# Side-chain replacements in a minibinder for a DUF309 protein

The starting design is a helical minibinder of 66 residues: QRLSARELSERVLRAVEADAESPEANTLFQELLEVISPEAARRMAGVSVSELSLPAVRYYAQRALQ

Its target is a DUF309 domain-containing protein, or possibly one domain of it: MVSDLVDPSEYESLYLAGIQKFNECDYYESHEVWEELWTEYRGPSRKFYQGLIQAAVALYHFGNGNIRGARKLHGSVHGYLEPYGAYYLGLHLNQFLDAFDECLKEVAASTEDFPKIDLDPETLPEIHLDPPPPTTSSAANE

In silico complex, binder last:
Amino acid sequence: MVSDLVDPSEYESLYLAGIQKFNECDYYESHEVWEELWTEYRGPSRKFYQGLIQAAVALYHFGNGNIRGARKLHGSVHGYLEPYGAYYLGLHLNQFLDAFDECLKEVAASTEDFPKIDLDPETLPEIHLDPPPPTTSSAANE
Amino acid sequence: QRLSARELSERVLRAVEADAESPEANTLFQELLEVISPEAARRMAGVSVSELSLPAVRYYAQRALQ
Repeated sequence: MVSDLVDPSEYESLYLAGIQKFNECDYYESHEVWEELWTEYRGPSRKFYQGLIQAAVALYHFGNGNIRGARKLHGSVHGYLEPYGAYYLGLHLNQFLDAFDECLKEVAASTEDFPKIDLDPETLPEIHLDPPPPTTSSAANE
Repeated sequence: QRLSARELSERVLRAVEADAESPEANTLFQELLEVISPEAARRMAGVSVSELSLPAVRYYAQRALQ
């Protein structure tokens, strides 16, 4: 219920910084920021961060026309993120993965080495945490 | 045509966020597409930037920087 939501003051700063880059469609920088967090992280969220890194890299490859790279990472992202369930660290994972799959549906269906598939940016996933980071939601309830 | 790709991308985003229906936003967006590639400009010919979601505009702004 509401008491099961993460405490927004506990979001790692690099988690939030990577999300900002991701929503700017700067997938290269997004993965760099999250990789910095992930490299020394040894807690239960390690594979969660790895799945987000791979989602950013998949979108980066797709945008650059590397369909084989994107296809390979699409499968890996599901492997890392699905065990975290429908909601983790403020992210509604079912919604994110549904959007990610819709964006990559032609990539995932392809079997050719060099298919001509264009990224449709209207299908790009965004990450909007629930609850939002604390600097946008002070005590005033609007 | 004197704007750098970075300046153009930033101006497109500001213009779209202020008013995606403005002539300025549409002119800057078309210039952005031409920076990306002639194919992108042709594919998107006649598409008003107001028909795109903000994430889609951000995507094109980032593509211009590559």

All structures and binding effects here are computed, not measured, with a model scoring each interface.

The binder rests on the target through helix 4. Its Y59 lies against target C25, L119, P121 and L124. Binder A56 and Y60 also meet P121, while Q62 meets target C25 and D26. Two target glutamates take part: E122 touches A56 and hydrogen-bonds with the binder's loop residue S53, and E126 touches P55 and forms a salt bridge with R58.

Each mutant is built on, and compared with, the best design so far, called the reference.

## S53K

What happens when a loop serine becomes lysine?

Result: The mutant is about level by the score, so the reference stays. K53 keeps the backbone hydrogen bond to target E122, lies against that residue and bonds to its backbone. Binder R63 also gains a hydrogen bond to target N64, but the added contacts bring no clear benefit.

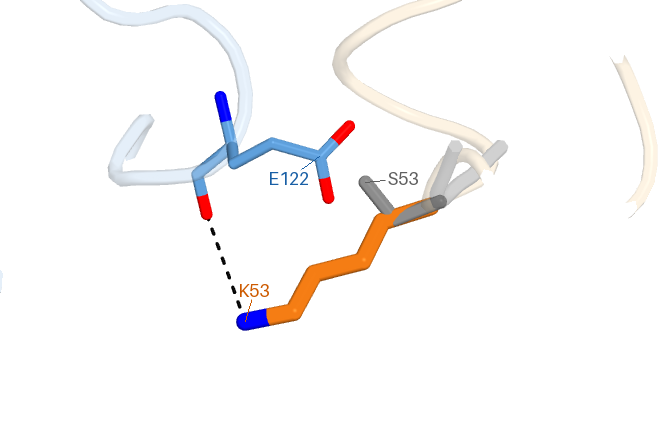
S53K beside target E122, with the old side chain gray, the new one orange and the target blue. Each close-up shows one of several predicted models, with close polar atoms joined by dashes; the text follows the consensus of the predictions, so the two can differ.

## E51R+L52P+P55G+Q62H

How do two replacements in the loop and two in helix 4 fare?

Result: They are inferior by the score. The model cannot place this mutant reliably, so its contacts are unknown. Glycine removes the ring that touched target E126, and proline at 52 may distort the loop, though no replacement is tested alone.

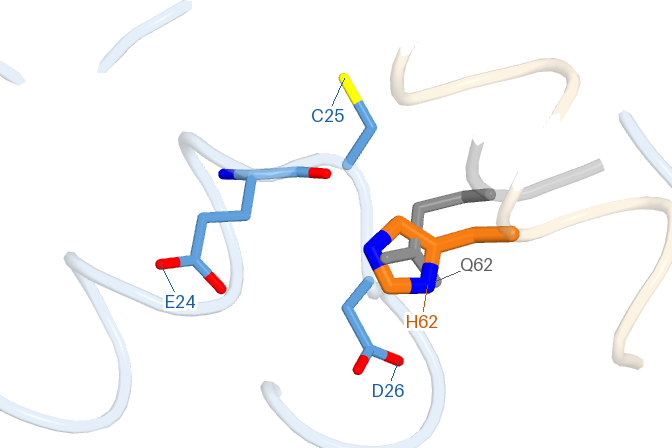
Q62H near target E24, C25 and D26.

## A56V+R58E+Y59Q+R63W

What if all four replacements fall in helix 4?

Result: The score rates this mutant far inferior, and no dependable pose emerges. Y59Q removes the aromatic ring from the target's hydrophobic patch, while R58E puts a negative charge where arginine paired with target E126. Either could contribute.

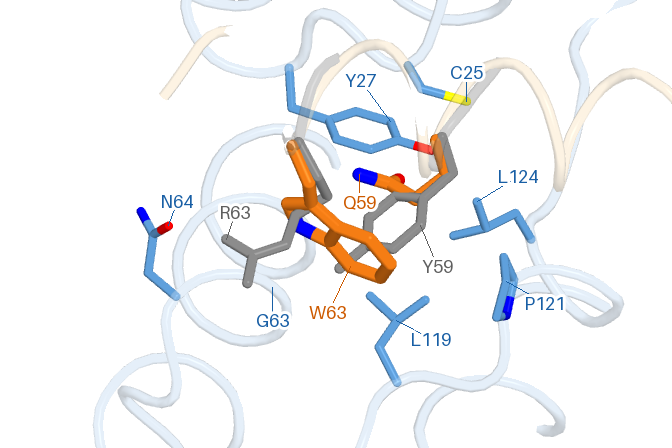
Y59Q and R63W overlaid on the reference pose, near target C25, G63, N64 and P121.

## E51A+S53D+R58I+Q66R

What comes of redistributing charge around helix 4?

Result: This design is far inferior by the score, with an uncertain placement. Isoleucine cannot form R58's salt bridge to target E126, and aspartate at 53 may repel target E122, the serine's former partner.

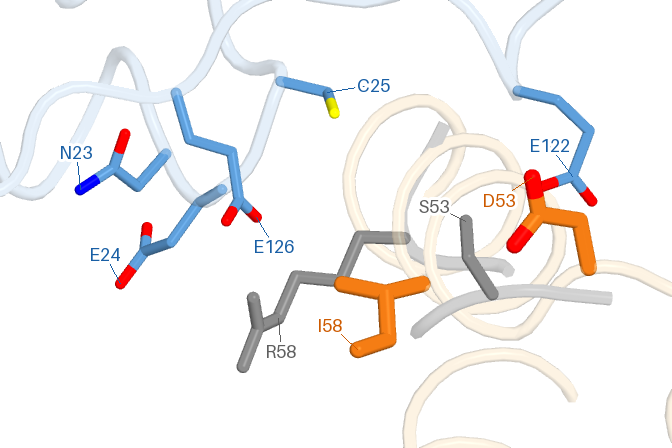
R58I and S53D overlaid on the reference pose, with target E24, E122 and E126.

## P55K

What does lysine do in place of the helix 4 proline?

Result: It is far superior by the score, and the mutant becomes the reference. Proline touched only target E126. Lysine lies along E122, L124 and E126 and hydrogen-bonds to the backbones of E122 and L124, while binder A56 loses its E122 contact. The likely advantage is a long, flexible chain that delivers a positive amine to backbone carbonyls in an acidic neighborhood.

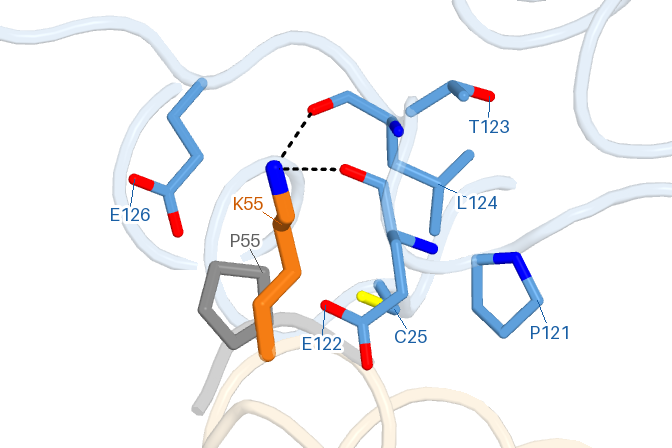
P55K with target E122, L124 and E126.

## A45K+R58H+R63K

How does the binder respond to two new lysines and a histidine?

Result: The trio is superior by the score and is carried forward. R58, which only grazes target N23, E24 and C25 once K55 is present, gives way to a histidine resting on E24 and C25. K63 keeps the arginine's hydrogen bond to the target G63 backbone, and position 45 has no lasting contact. Binder K55 gains a salt bridge with E126, perhaps because a competing arginine is gone.

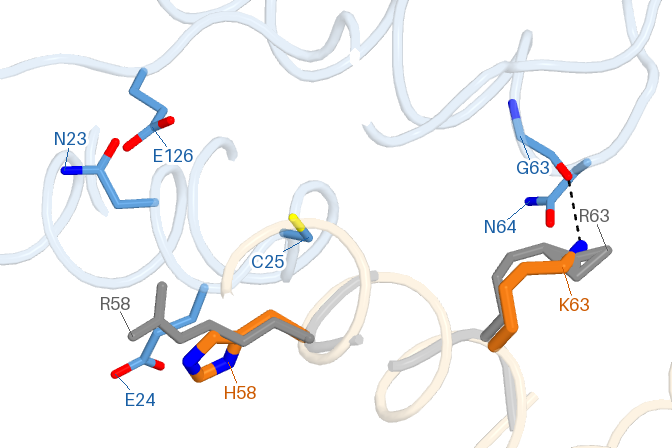
R58H and R63K with target E24, C25, G63 and E126.

## E39S

Does a glutamate in helix 3 matter?

Result: By the score, serine is far inferior here, and the pose becomes unreliable. E39 has no stable contact with the target, so contacts do not explain the loss. An effect on the binder's own fold is possible.

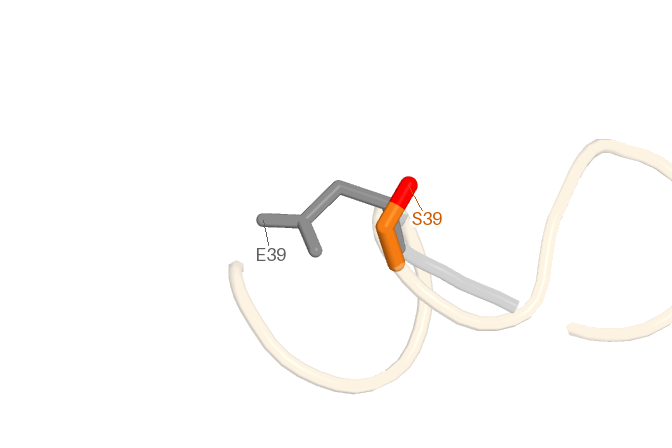
E39S overlaid on the reference pose, with no target residue close enough to draw.

## L52R+K55E+Y60F+Q66R

What follows a charge reversal at 55, with three other replacements?

Result: The mutant proves far inferior by the score and cannot be placed with confidence. Glutamate cannot donate K55's hydrogen bonds and would probably repel target E122 and E126. Y60F keeps the ring that met target P121, but its separate effect is unknown.

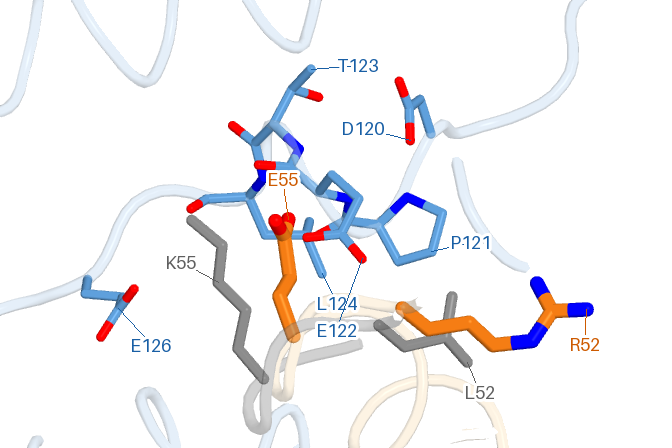
K55E and L52R overlaid on the reference pose, near target E122, L124 and E126.

## S53I+K55L+Y60F+Q62L

How does a more hydrophobic surface perform?

Result: It is far inferior by the score, with no trustworthy pose. The side chains at 53 and 55 can no longer hydrogen-bond to the target around E122, and leucine at 62 is probably a poor neighbor for the target's charged D26.

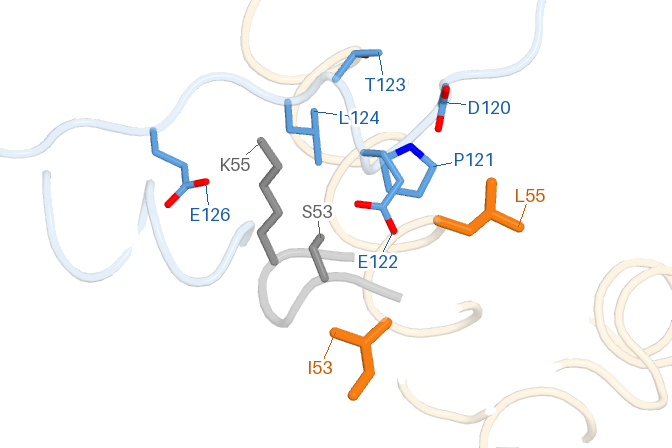
K55L and S53I overlaid on the reference pose, near target E122, L124 and E126.

## S9H+E10D+N26E+Q30R

What about replacements in helices 1 and 2?

Result: This mutant is superior by the score and takes over as the reference. None of these positions holds a steady contact with the target before or after, so the interface offers no explanation and no single replacement earns the credit.

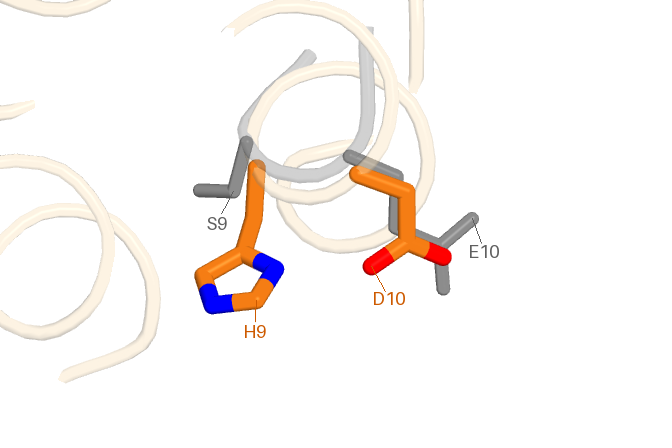
S9H and E10D, with no target residue close enough to draw.

## E17L+L52Q+Y59N+K63R

What happens when asparagine takes position 59, alongside three other changes?

Result: The combination is far inferior by the score, and its pose is unresolved. Small, polar asparagine is unlikely to cover target C25, L119, P121 and L124 as tyrosine does. K63R seems a weaker suspect, since arginine bonded to the target G63 backbone in an earlier reference.

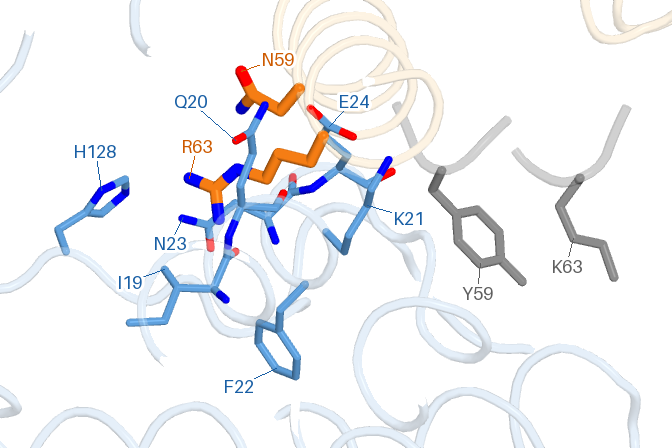
Y59N and K63R overlaid on the reference pose, with target F22, N23 and E24.

## H9F+K55E+Q62E

How do two glutamates in helix 4 and a phenylalanine in helix 1 fare?

Result: The score marks them far inferior, and the model finds no convincing placement. K55E again removes the partner of target E126, while Q62E adds an acid where glutamine met target D26. Charge repulsion is a plausible cause.

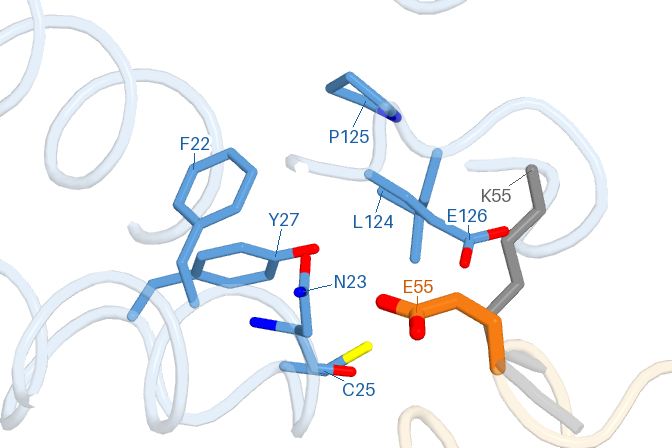
K55E overlaid on the reference pose, with target C25, L124 and E126.

## L52M+K55N+H58Q+Q66A

What do neutral amides at 55 and 58 do, together with two loop changes?

Result: This mutant is far inferior by the score. N55 touches target E126 but loses the salt bridge and the backbone hydrogen bonds, probably because it is short and uncharged. Q58 still meets target E24, M52 only brushes E122, and A66 has no lasting contact. Binder A56 regains its contact with E122.

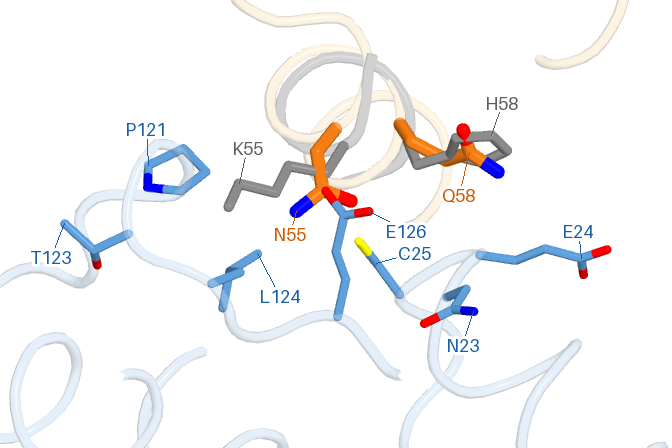
K55N and H58Q with target E24, L124 and E126.

## L52F+K55R+H58R

And arginines at 55 and 58, with phenylalanine in the loop?

Result: They are inferior by the score. R55 keeps the hydrogen bonds to the target E122 and L124 backbones, but the E126 salt bridge passes to R58, which gives up histidine's contact with target E24. F52 hardly reaches E122, and binder A56 touches it again. Arginine seems to reproduce only part of lysine's role, though it is not tested alone.

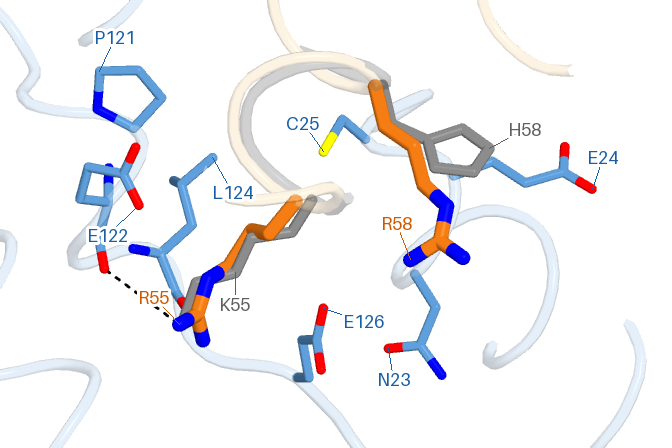
K55R and H58R with target E24, E122, L124 and E126.

## E17K+E51D+L52W+Y59E

What is the effect of an acid at 59, plus changes in helix 1 and the loop?

Result: By the score the design is far inferior, and it lacks a reliable pose. Positions 17, 51 and 52 have little or no target contact in the reference, so suspicion falls on Y59E, which would bring a charge to the hydrophobic patch. The others may still contribute.

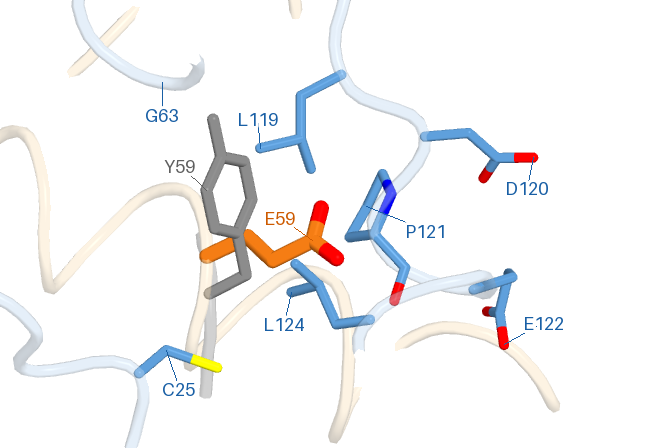
Y59E overlaid on the reference pose, with target C25, L119, P121 and L124.

## A56Q

What does a longer side chain do at 56?

Result: Glutamine is far inferior by the score. It keeps alanine's contact with target P121 and adds one with E122, but binder S53 loses its backbone hydrogen bond to E122. The extra bulk probably keeps the neighboring loop from seating closely.

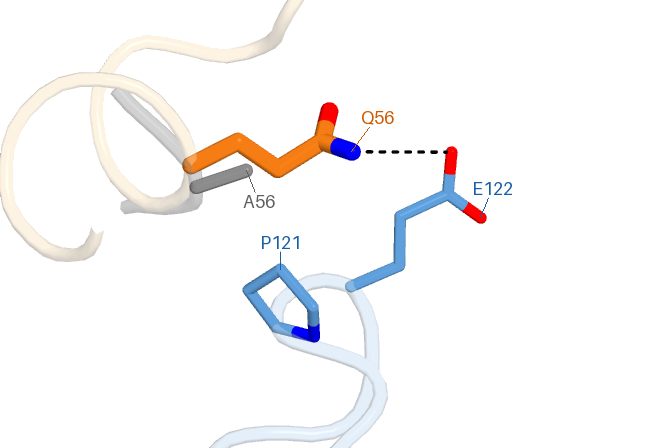
A56Q with target P121 and E122.

## K55T+H58I+K63S+Q66Y

How do small hydroxyl side chains compare with two lysines, when 58 and 66 also change?

Result: The mutant comes out far inferior by the score. T55 touches target L124 and hydrogen-bonds to E126, but lacks lysine's backbone bonds and salt bridge. S63 loses the bond to target G63. New packing, of I58 on target C25 and Y66 on target Y60, apparently cannot compensate.

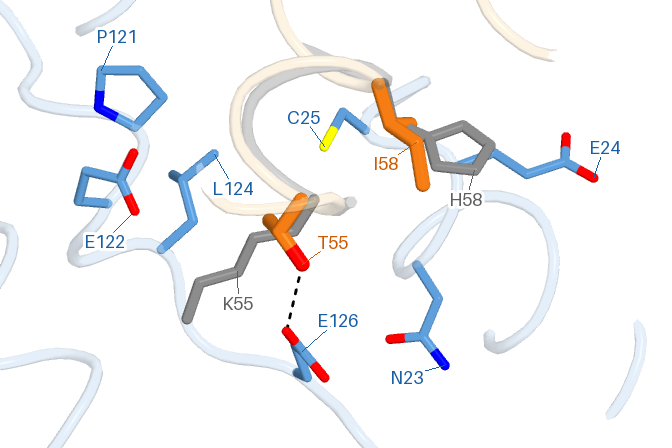
K55T and H58I with target E24, C25, L124 and E126.

## The final design

The best design carries S9H+E10D+N26E+Q30R+A45K+P55K+R58H+R63K: QRLSARELHDRVLRAVEADAESPEAETLFRELLEVISPEAARRMKGVSVSELSLKAVHYYAQKALQ

It is far superior to the start by the score, and its interface is predicted with confidence.

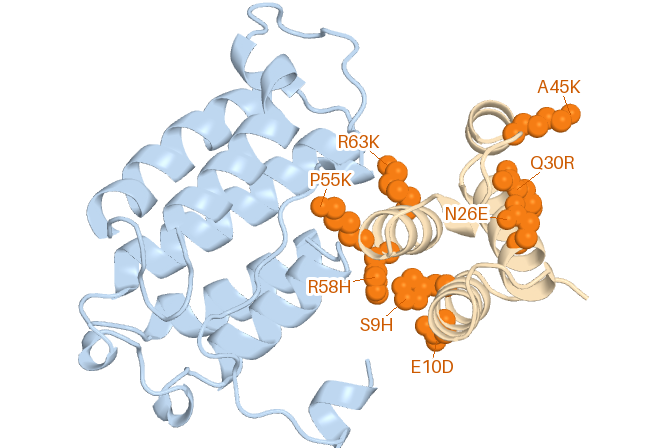
The final complex, with the target pale blue, the binder pale orange and side chains that differ from the start as orange spheres.

## What this target wants

The predictions favor lysine at binder position 55, long enough to reach the target backbone at E122 and L124 and charged to pair with E126. They also favor keeping aromatic Y59 on the patch of C25, L119, P121 and L124, and a small alanine at 56 against P121.

Around this core, the best design uses S53 to hydrogen-bond with target E122 and K63 to reach the G63 backbone. Binder H58 rests on target E24, Y60 on P121, and neutral Q62 on C25 and D26.

The predictions argue against glutamine at 56 and serine at 39, each tested alone. Combined replacements also suggest avoiding acids at 53, 55, 58 and 62, short or hydrophobic residues at 55, and loss of the ring at 59. Extra contacts do not guarantee stronger predicted binding, and positions outside the interface can move it either way.